User: The target is a serpin domain-containing protein from unclassified Okeania.

Target sequence: MHKSQSNENIFISSISIAVSLSMTYNGAGGKTQEAMAKTLNFQGMSLEEINQANQDLGTLLNILNPEIKLNIANSIWAKKGISFYRSFLQVNQDFYQSQVRKINFNDPESVKIINNWVKDKTEGKIDEIIQKLSPNYVMLLLNAIYFKADWQKEFPEKSTQ

Starting binder: MSVDLQTFGLSLKSILGKFKNKSEYAAVITVLIGEDDDDDLPIEISLPNKPDDDDDDDEVKELLKKLAKKFGKDGDFDFIDKE

Structure prediction before any mutation:
């Protein structure tokens, strides 16, 4: 279906991309950190500055019109048996309100749990994001965004009371 | 358009304008990170398929594939306590 709404969908997806990659960036080192910083325009910023800015964006979005439903939810699904730095998990919990769960990547029930989380956070609009977790992966980070609003049609020419 | 997201370089007016005519939308971004392989880090960044995908979603999916390749080359992540 071709609609002239392309820039709006890209903008909403850009919020999701920025948040998910910022959470990932908290664990980036070396050349990966450099490449991400250049791509995301984080050069010259500390992790604290970046994470605070993303938290502030979330706060700003929450003060939108009360008739707007906007859910931004984050989660980290970590492979059981691997020791992760607590500071990485904690910063994502603190700044992104990320749920963090350790799961068995070999258990098909883990896939169901992840897909159910997505379905819940997107009000049923997306009910499956994965069918299988490869044993080559150790972490899955998710950002889910759900937006619903009824806009008034004629702001400029009418008094809106 | 691109992933060139400056830390909130977008004005508040522009953000509100982007929501003005949209009634309902959902997206999920997935980042899968693997263990190091010799020269590259397995990483996938994706926008999973959904029933109402459109041309904009396809552009985002292609962009995310390019980012995954860029970030995974000579990749290094500091979230695993290797001892």
């Amino acid at each position: 279906m071709h609609k002239s709404q392309s820039n709006e969908n890209i903008f909403i997806s850009s919020i999701s991309i920025a948040v998910s990659l910022s959470m990932t960036y908290n664990g980036a080192g070396g050349k990966t950190q450099e490449a991400m910083a250049k791509t995301l325009n984080f050069q010259g910023m500390s992790l604290e500055e970046i994470n605070q800015a993303n938290q502030d964006l979330g706060t700003l979005l929450n003060i939108l019109n009360p008739e707007i439903k906007l859910n931004i939810a984050n989660s980290i699904w970590a492979k059981k048996g691997i020791s992760f730095y607590r500071s990485f998990l904690q910063v994502n919990q603190d700044f992104y309100q990320s749920q963090v769960r350790k799961i068995n990547f070999n258990d098909p029930e883990s896939v169901k749990i992840i897909n159910n989380w997505v379905k819940d956070k997107t009000e049923g609009k997306i009910d499956e994001i994965i069918q299988k977790l490869s044993p080559n992966y150790v972490m899955l980070l998710l950002n889910a965004i759900y937006f619903k609003a009824d806009w008034q049609k004629e702001f400029p020419e009418k008094s809106t009371q | 358009m691109s992933v060139d997201l400056q830390t909130f370089g977008l004005s508040l007016k522009s953000i509100l304008g982007k929501f003005k005519n949209k009634s309902e939308y959902a997206a999920v971004i997935t980042v899968l990170i693997g263990e190091d392989d010799d020269d590259d880090l397995p990483i996938e960044i994706s926008l999973p398929n959904k029933p109402d995908d459109d041309d904009d979603d396809d552009e985002v999916k292609e962009l995310l594939k390019k980012l995954a390749k860029k970030f995974g080359k000579d990749g290094d992540f500091d979230f695993i306590d290797k001892e």

Every structure and binding outcome here is a computational prediction, not a measurement.

The first round mutates the binder with P51S and F71E. Loop residue P51 grazes target K125, while F71, in helix 2, rests against target L21, A35, M36 and T39. Is the result a better or a worse binder?

Expert: A worse one, as predicted, so the starting design remains the incumbent. The pose shifts, S51 has no stable contact, and E71 only brushes target M36. A carboxylate probably suits this largely hydrophobic patch poorly, though P51S may contribute.

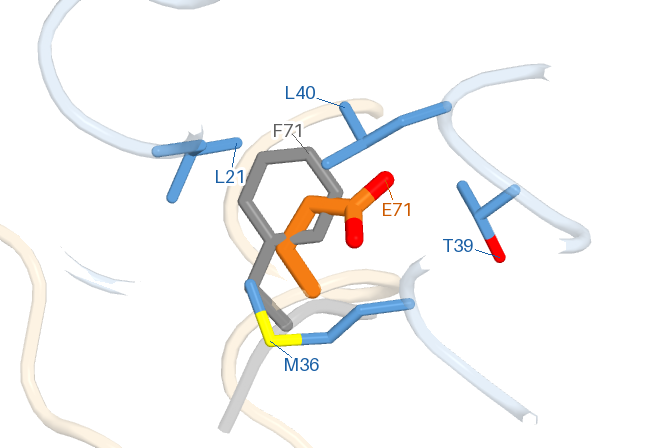
F71E near target L21, M36, T39 and L40, with the old binder overlaid on the new pose (old side chain gray, new orange, target blue). Dashes in these pictures mark polar contacts in a single prediction; the discussion ignores those that don't recur across predictions.

User: Do K18Y, V31D and P48D help or harm? K18 in helix 1 touches target F11, V31 in strand 1 pairs with and packs against target L141, and P48 in strand 2 meets target I129.

Expert: They harm predicted binding greatly and are dropped. No reliable pose emerges, so there are no contacts to interpret. Burying a charge beside target L141 is one possible cause.

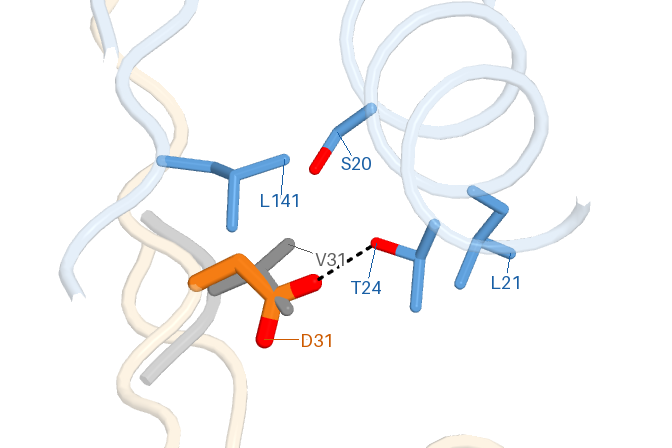
V31D beside target S20, L21, T24 and L141.

User: What's the verdict on I15A and S23Y? I15 in helix 1 has no lasting contact, and S23 in strand 1 shares a backbone hydrogen bond with target A149.

Expert: Favourable: predicted binding improves, and both enter the incumbent. Y23 keeps that bond, packs against target Q5, E8, N9 and F147, and hydrogen-bonds to N9. A15 still touches nothing steadily. Tyrosine's ring and hydroxyl plausibly suit this mixed aromatic and polar surface, though neither mutation is tested alone.

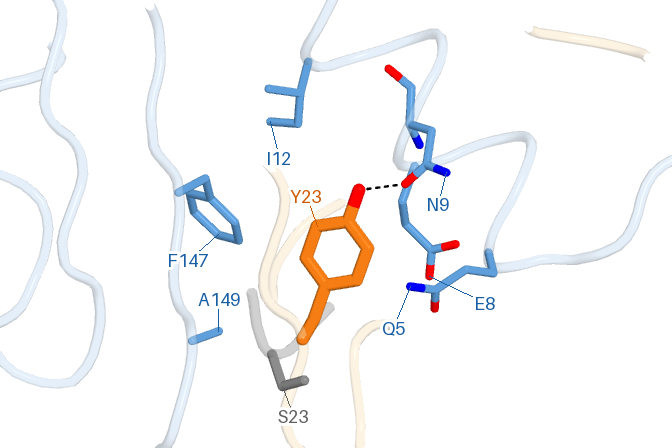
S23Y among target Q5, E8, N9, F147 and A149.

User: Is the binder better or worse with A26L, L64Q and D78Y? Strand residue A26 sits against target T122, K125, I126 and Y146. Helical L64 touches target I17, and loop residue D78 bonds backbone to backbone with target G27.

Expert: Far worse in the prediction, so the incumbent stays. L26 loses target T122 and Q64 loses target I17, although Y78 adds target A28, G29 and Y85. Leucine may be too bulky at 26, or glutamine too polar at 64.

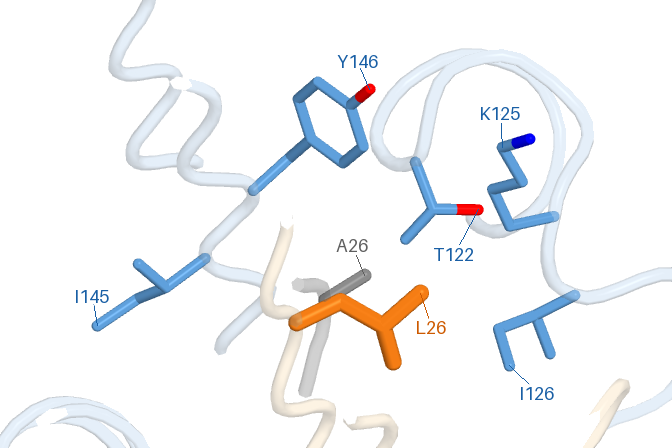
A26L beside target T122, K125, I126 and Y146.

User: Tell me plainly whether Y25R, T30V and D81T help or harm. In strand 1, Y25 contacts target N9 and I12, and T30 contacts target L140 and L142. Loop residue D81 lies against target S83 and Y85.

Expert: They harm modelled binding severely, and none is kept. R25 retains only its backbone bond to target F147, whereas V30 adds target I129 and T81 another hydrogen bond to target S83. Lost aromatic packing at 25 is the likeliest explanation, though unproven.

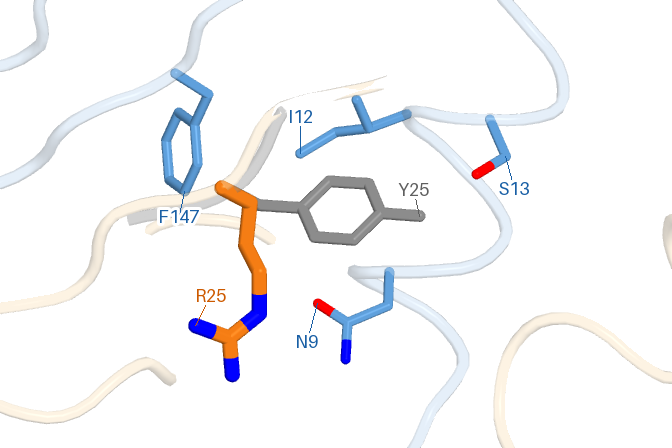
Y25R near target N9, I12, S13 and F147.

User: What's the verdict on I33F, D78W and I80L? Strand residue I33 packs against target L141. In the terminal loop, D78 bonds to target G27, and I80 touches target I82 and F84.

Expert: Unfavourable, with weaker predicted binding, so the incumbent holds. F33 trades target L141 for packing on T24 and M139, and L80 trades target I82 for V138. W78 spreads over target N26, G27, A28, Y85 and F88, but binder helix 1 loses contacts. The isoleucines may fit their sites better.

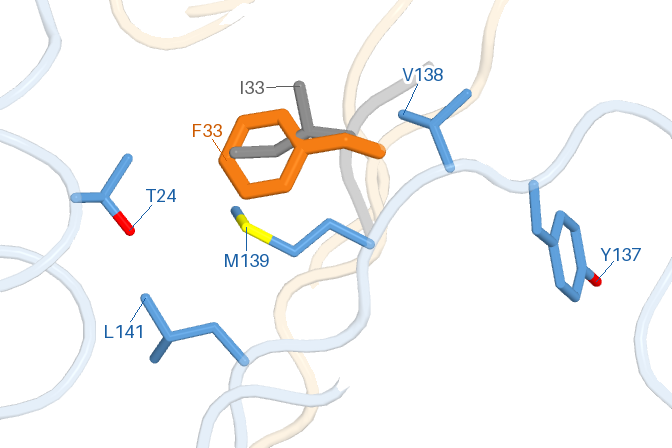
I33F among target T24, V138, M139 and L141.

User: Do L5I, P48K and D78I make a better or a worse binder? L5 in helix 1 touches target A53, D56 and L57, P48 meets target I129, and D78 has only its backbone bond to target G27.

Expert: A better one by prediction, and all three carry forward. I5 loses target A53. K48 adds target I126 and a hydrogen bond to the backbone of target E128. I78 keeps its bond and packs along target G27, A28 and G29. Lysine's reach and isoleucine's compact nonpolar surface may both help, but their shares are unknown.

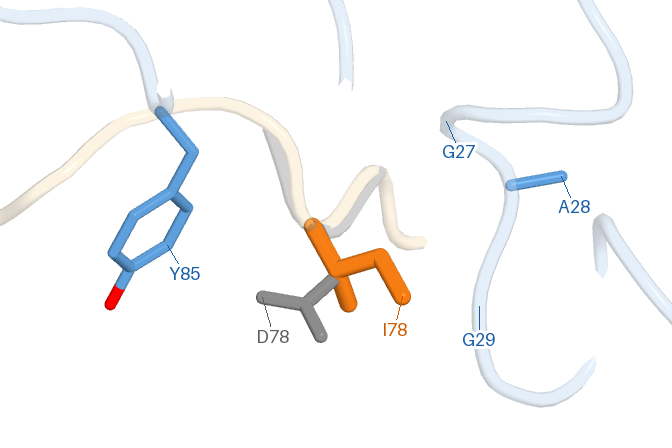
D78I beside target G27, A28, G29 and Y85.

User: Do I29S and F71M help or harm? I29 in strand 1 lies against target S16, I17 and S20, and F71 covers target L21, A35, M36 and T39.

Expert: Neither, really: predicted binding is comparable, and the incumbent stays. S29 hydrogen-bonds to target S16 and S20, while M71 packs only against target T32 and M36. A polar gain could be offsetting a hydrophobic loss.

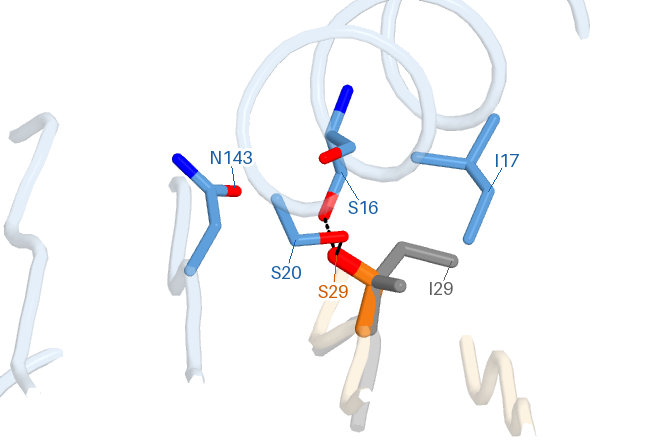
I29S near target S16, I17, S20 and N143.

User: What's the verdict on E44S, L64F and L67I? E44 in strand 2 hydrogen-bonds to target Y137. In helix 2, L64 touches target I17 and L67 touches target T39.

Expert: Unfavourable: computed binding weakens, and they are discarded. S44 loses target Y137, F64 merely grazes target L21, and I67 keeps target T39. Binder F71 also loses target L21, so the added ring may disturb how the helix sits.

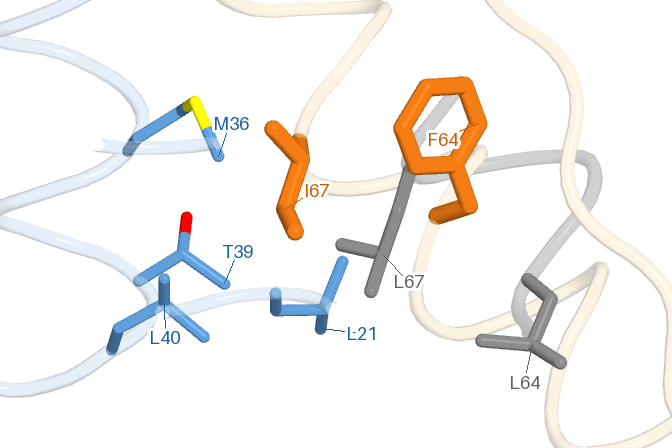
L67I and L64F near target L21, M36, T39 and L40, with the old binder overlaid on the new pose.

User: Is it better or worse with the loop mutations M1L and D81E? M1 brushes target L40 and N41, and D81 contacts target S83 and Y85.

Expert: Neither; it is predicted to stay comparable, so the incumbent remains. L1 has no stable contact. E81 adds a hydrogen bond to target S83 and touches target F84, gains that perhaps count for little near a chain end.

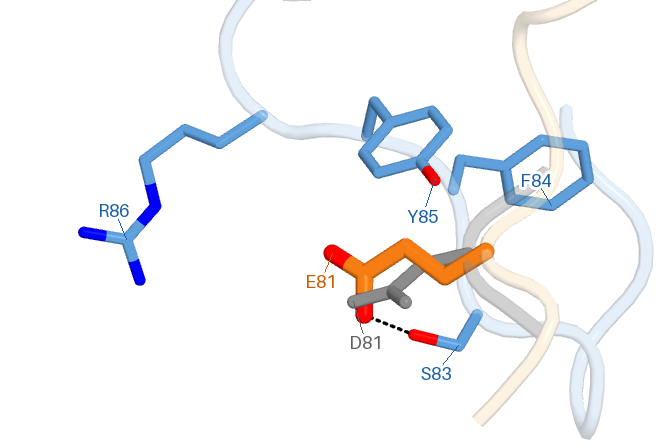
D81E beside target S83, F84, Y85 and R86.

User: Tell me whether I45V, N49L and F77I help or harm. In strand 2, I45 grazes target L21 and N49 grazes target I126. Loop residue F77 nestles against target T24, G27, A28 and T32.

Expert: They are predicted to do great harm and are left out. V45 loses its light contact, L49 still skims target I126, and I77 scarcely reaches target G27. Isoleucine probably cannot fill the ring's space, although the other mutations may matter.

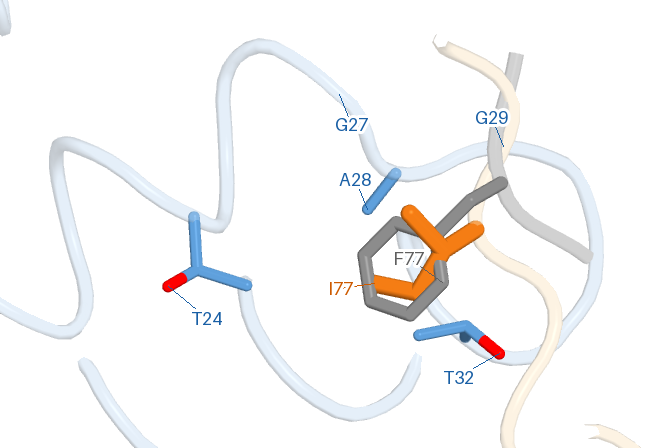
F77I among target T24, G27, A28 and T32.

User: What's the verdict on N21T, Y25W and E35A? Loop residue N21 makes a backbone bond with target W151. In strand 1, Y25 touches target N9, I12 and S13, and E35 makes a backbone bond with target N136.

Expert: Neutral. Expected binding is about the same, and the incumbent stands. T21 keeps its bond, while A35 swaps its own for packing on target V138. W25 retains target I12 and the backbone bond to target F147, suggesting that another aromatic can serve here.

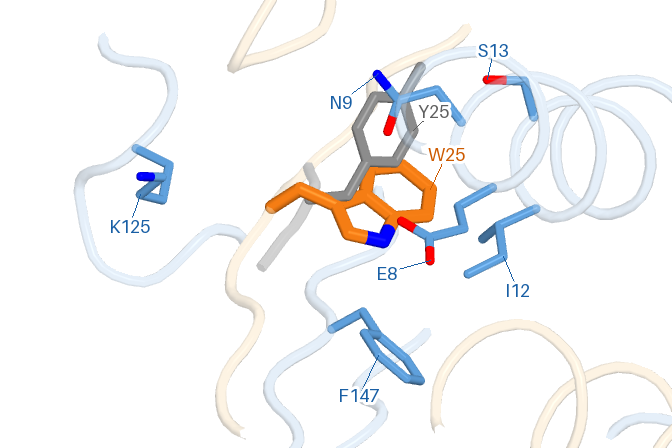
Y25W near target N9, I12, S13 and F147.

User: Do F8P and F19N, both in helix 1, make a better or a worse binder? F8 touches target I15 and L57, and F19 touches target E8 and F147.

Expert: Neither; the prediction is similar, and they are not adopted. P8 meets target F11 and L61, while N19 has no steady partner. Proline usually disrupts helices, but binder L12 picks up target E8 and F147, perhaps compensating.

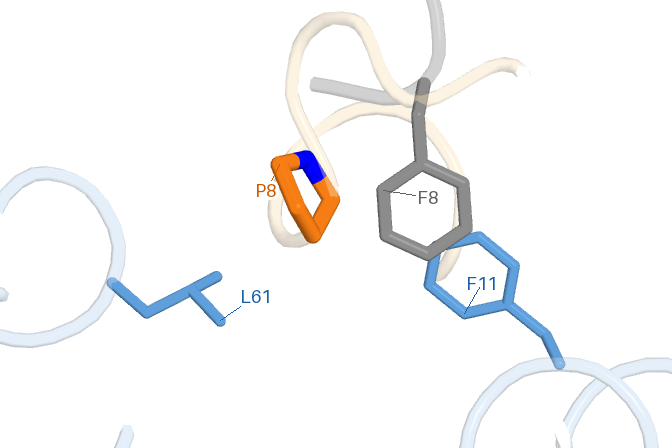
F8P beside target F11 and L61, with the old binder overlaid on the new pose.

User: Do I29S, P42S and D76E help or harm? I29 contacts target S16, I17 and S20, and P42 in strand 2 touches target Y137. The backbone of loop residue D76 bonds to target G29 and T32.

Expert: They help predicted binding and join the incumbent. S29 again hydrogen-bonds to target S16 and S20, S42 loses target Y137, and E76 keeps its bonds while packing against target G29 and G30. Serine plausibly suits those neighbouring hydroxyls, this time with binder F71 intact, but no mutation is isolated.

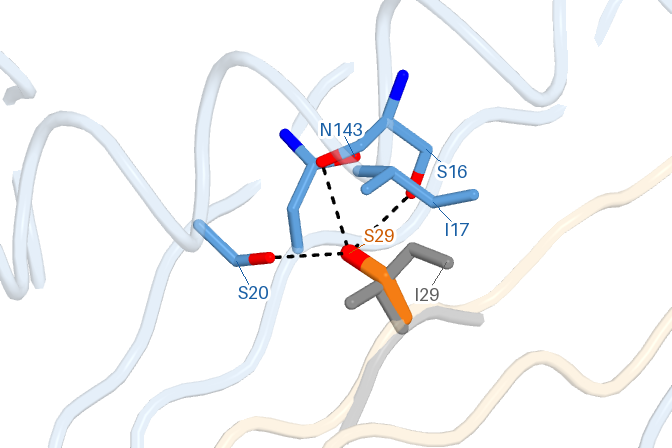
I29S among target S16, I17, S20 and N143.

User: What's the verdict on L12F, K48A and E76P? L12 in helix 1 touches target F11 and F147, K48 engages target I126, E128 and I129, and E76 contacts target G29, G30 and T32.

Expert: Strongly unfavourable, with much weaker predicted binding, so the incumbent is retained. The pose moves and F12 has no stable contact. A48 keeps only target I126, and P76 only target G29. Proline lacks an amide hydrogen, which may explain the lost bond to target T32, but any of the three could be responsible for the decline.

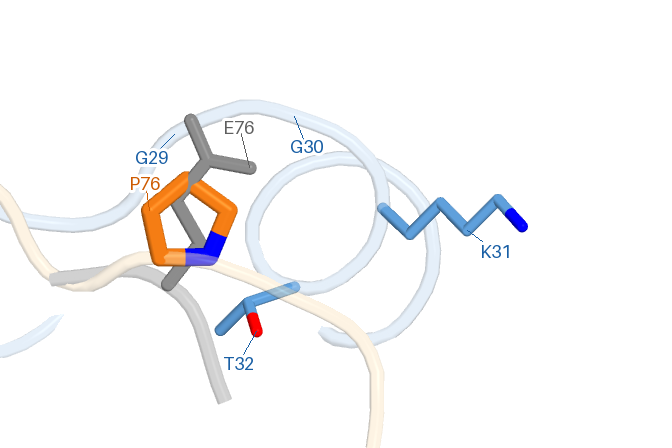
E76P beside target G29, G30, K31 and T32.

User: Which design is best overall?

Expert: The incumbent, carrying L5I, I15A, S23Y, I29S, P42S, P48K, D76E and D78I. It is predicted to bind far better than the start, with a confidently modelled interface.

Final binder: MSVDIQTFGLSLKSALGKFKNKYEYAAVSTVLIGEDDDDDLSIEISLKNKPDDDDDDDEVKELLKKLAKKFGKDGEFIFIDKE

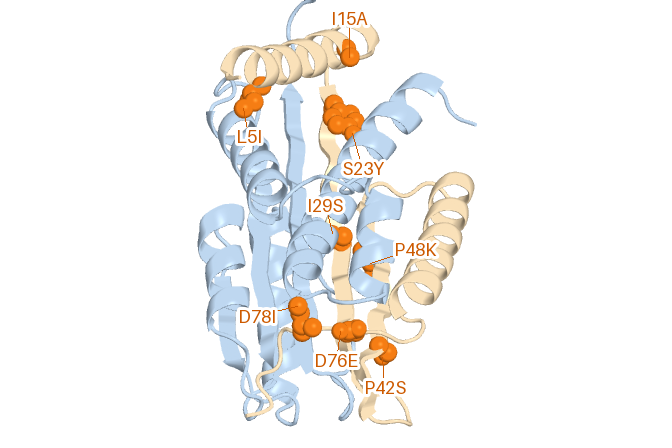
The final complex, with the target pale blue, the binder pale orange and side chains that differ from the start as orange spheres.

User: What does this target want from a binder?

Expert: The predictions favour an extended binder strand, residues 23 to 35, whose backbone pairs with the target from A149 back to N136. Along it they favour aromatics at 23 and 25, a small residue at 26, serine at 29 beside target S16 and S20, and branched hydrophobics at 31 and 33.

Elsewhere on the binder, they favour lysine at 48 reaching the backbone of target E128, leucine at 64 against target I17, and phenylalanines at 71 and 77, near target M36 and T24 respectively. Binder E76 and I78 combine backbone bonds with packing along the target's G27 to G30 loop. Helix 1 appears more tolerant at 8 and 19.

Because the mutations come in groups, the warnings are inferences: avoid charge at binder positions 25, 31 and 71, extra bulk at 12, 26, 33 and 64, proline at 76, and losing the ring at 77.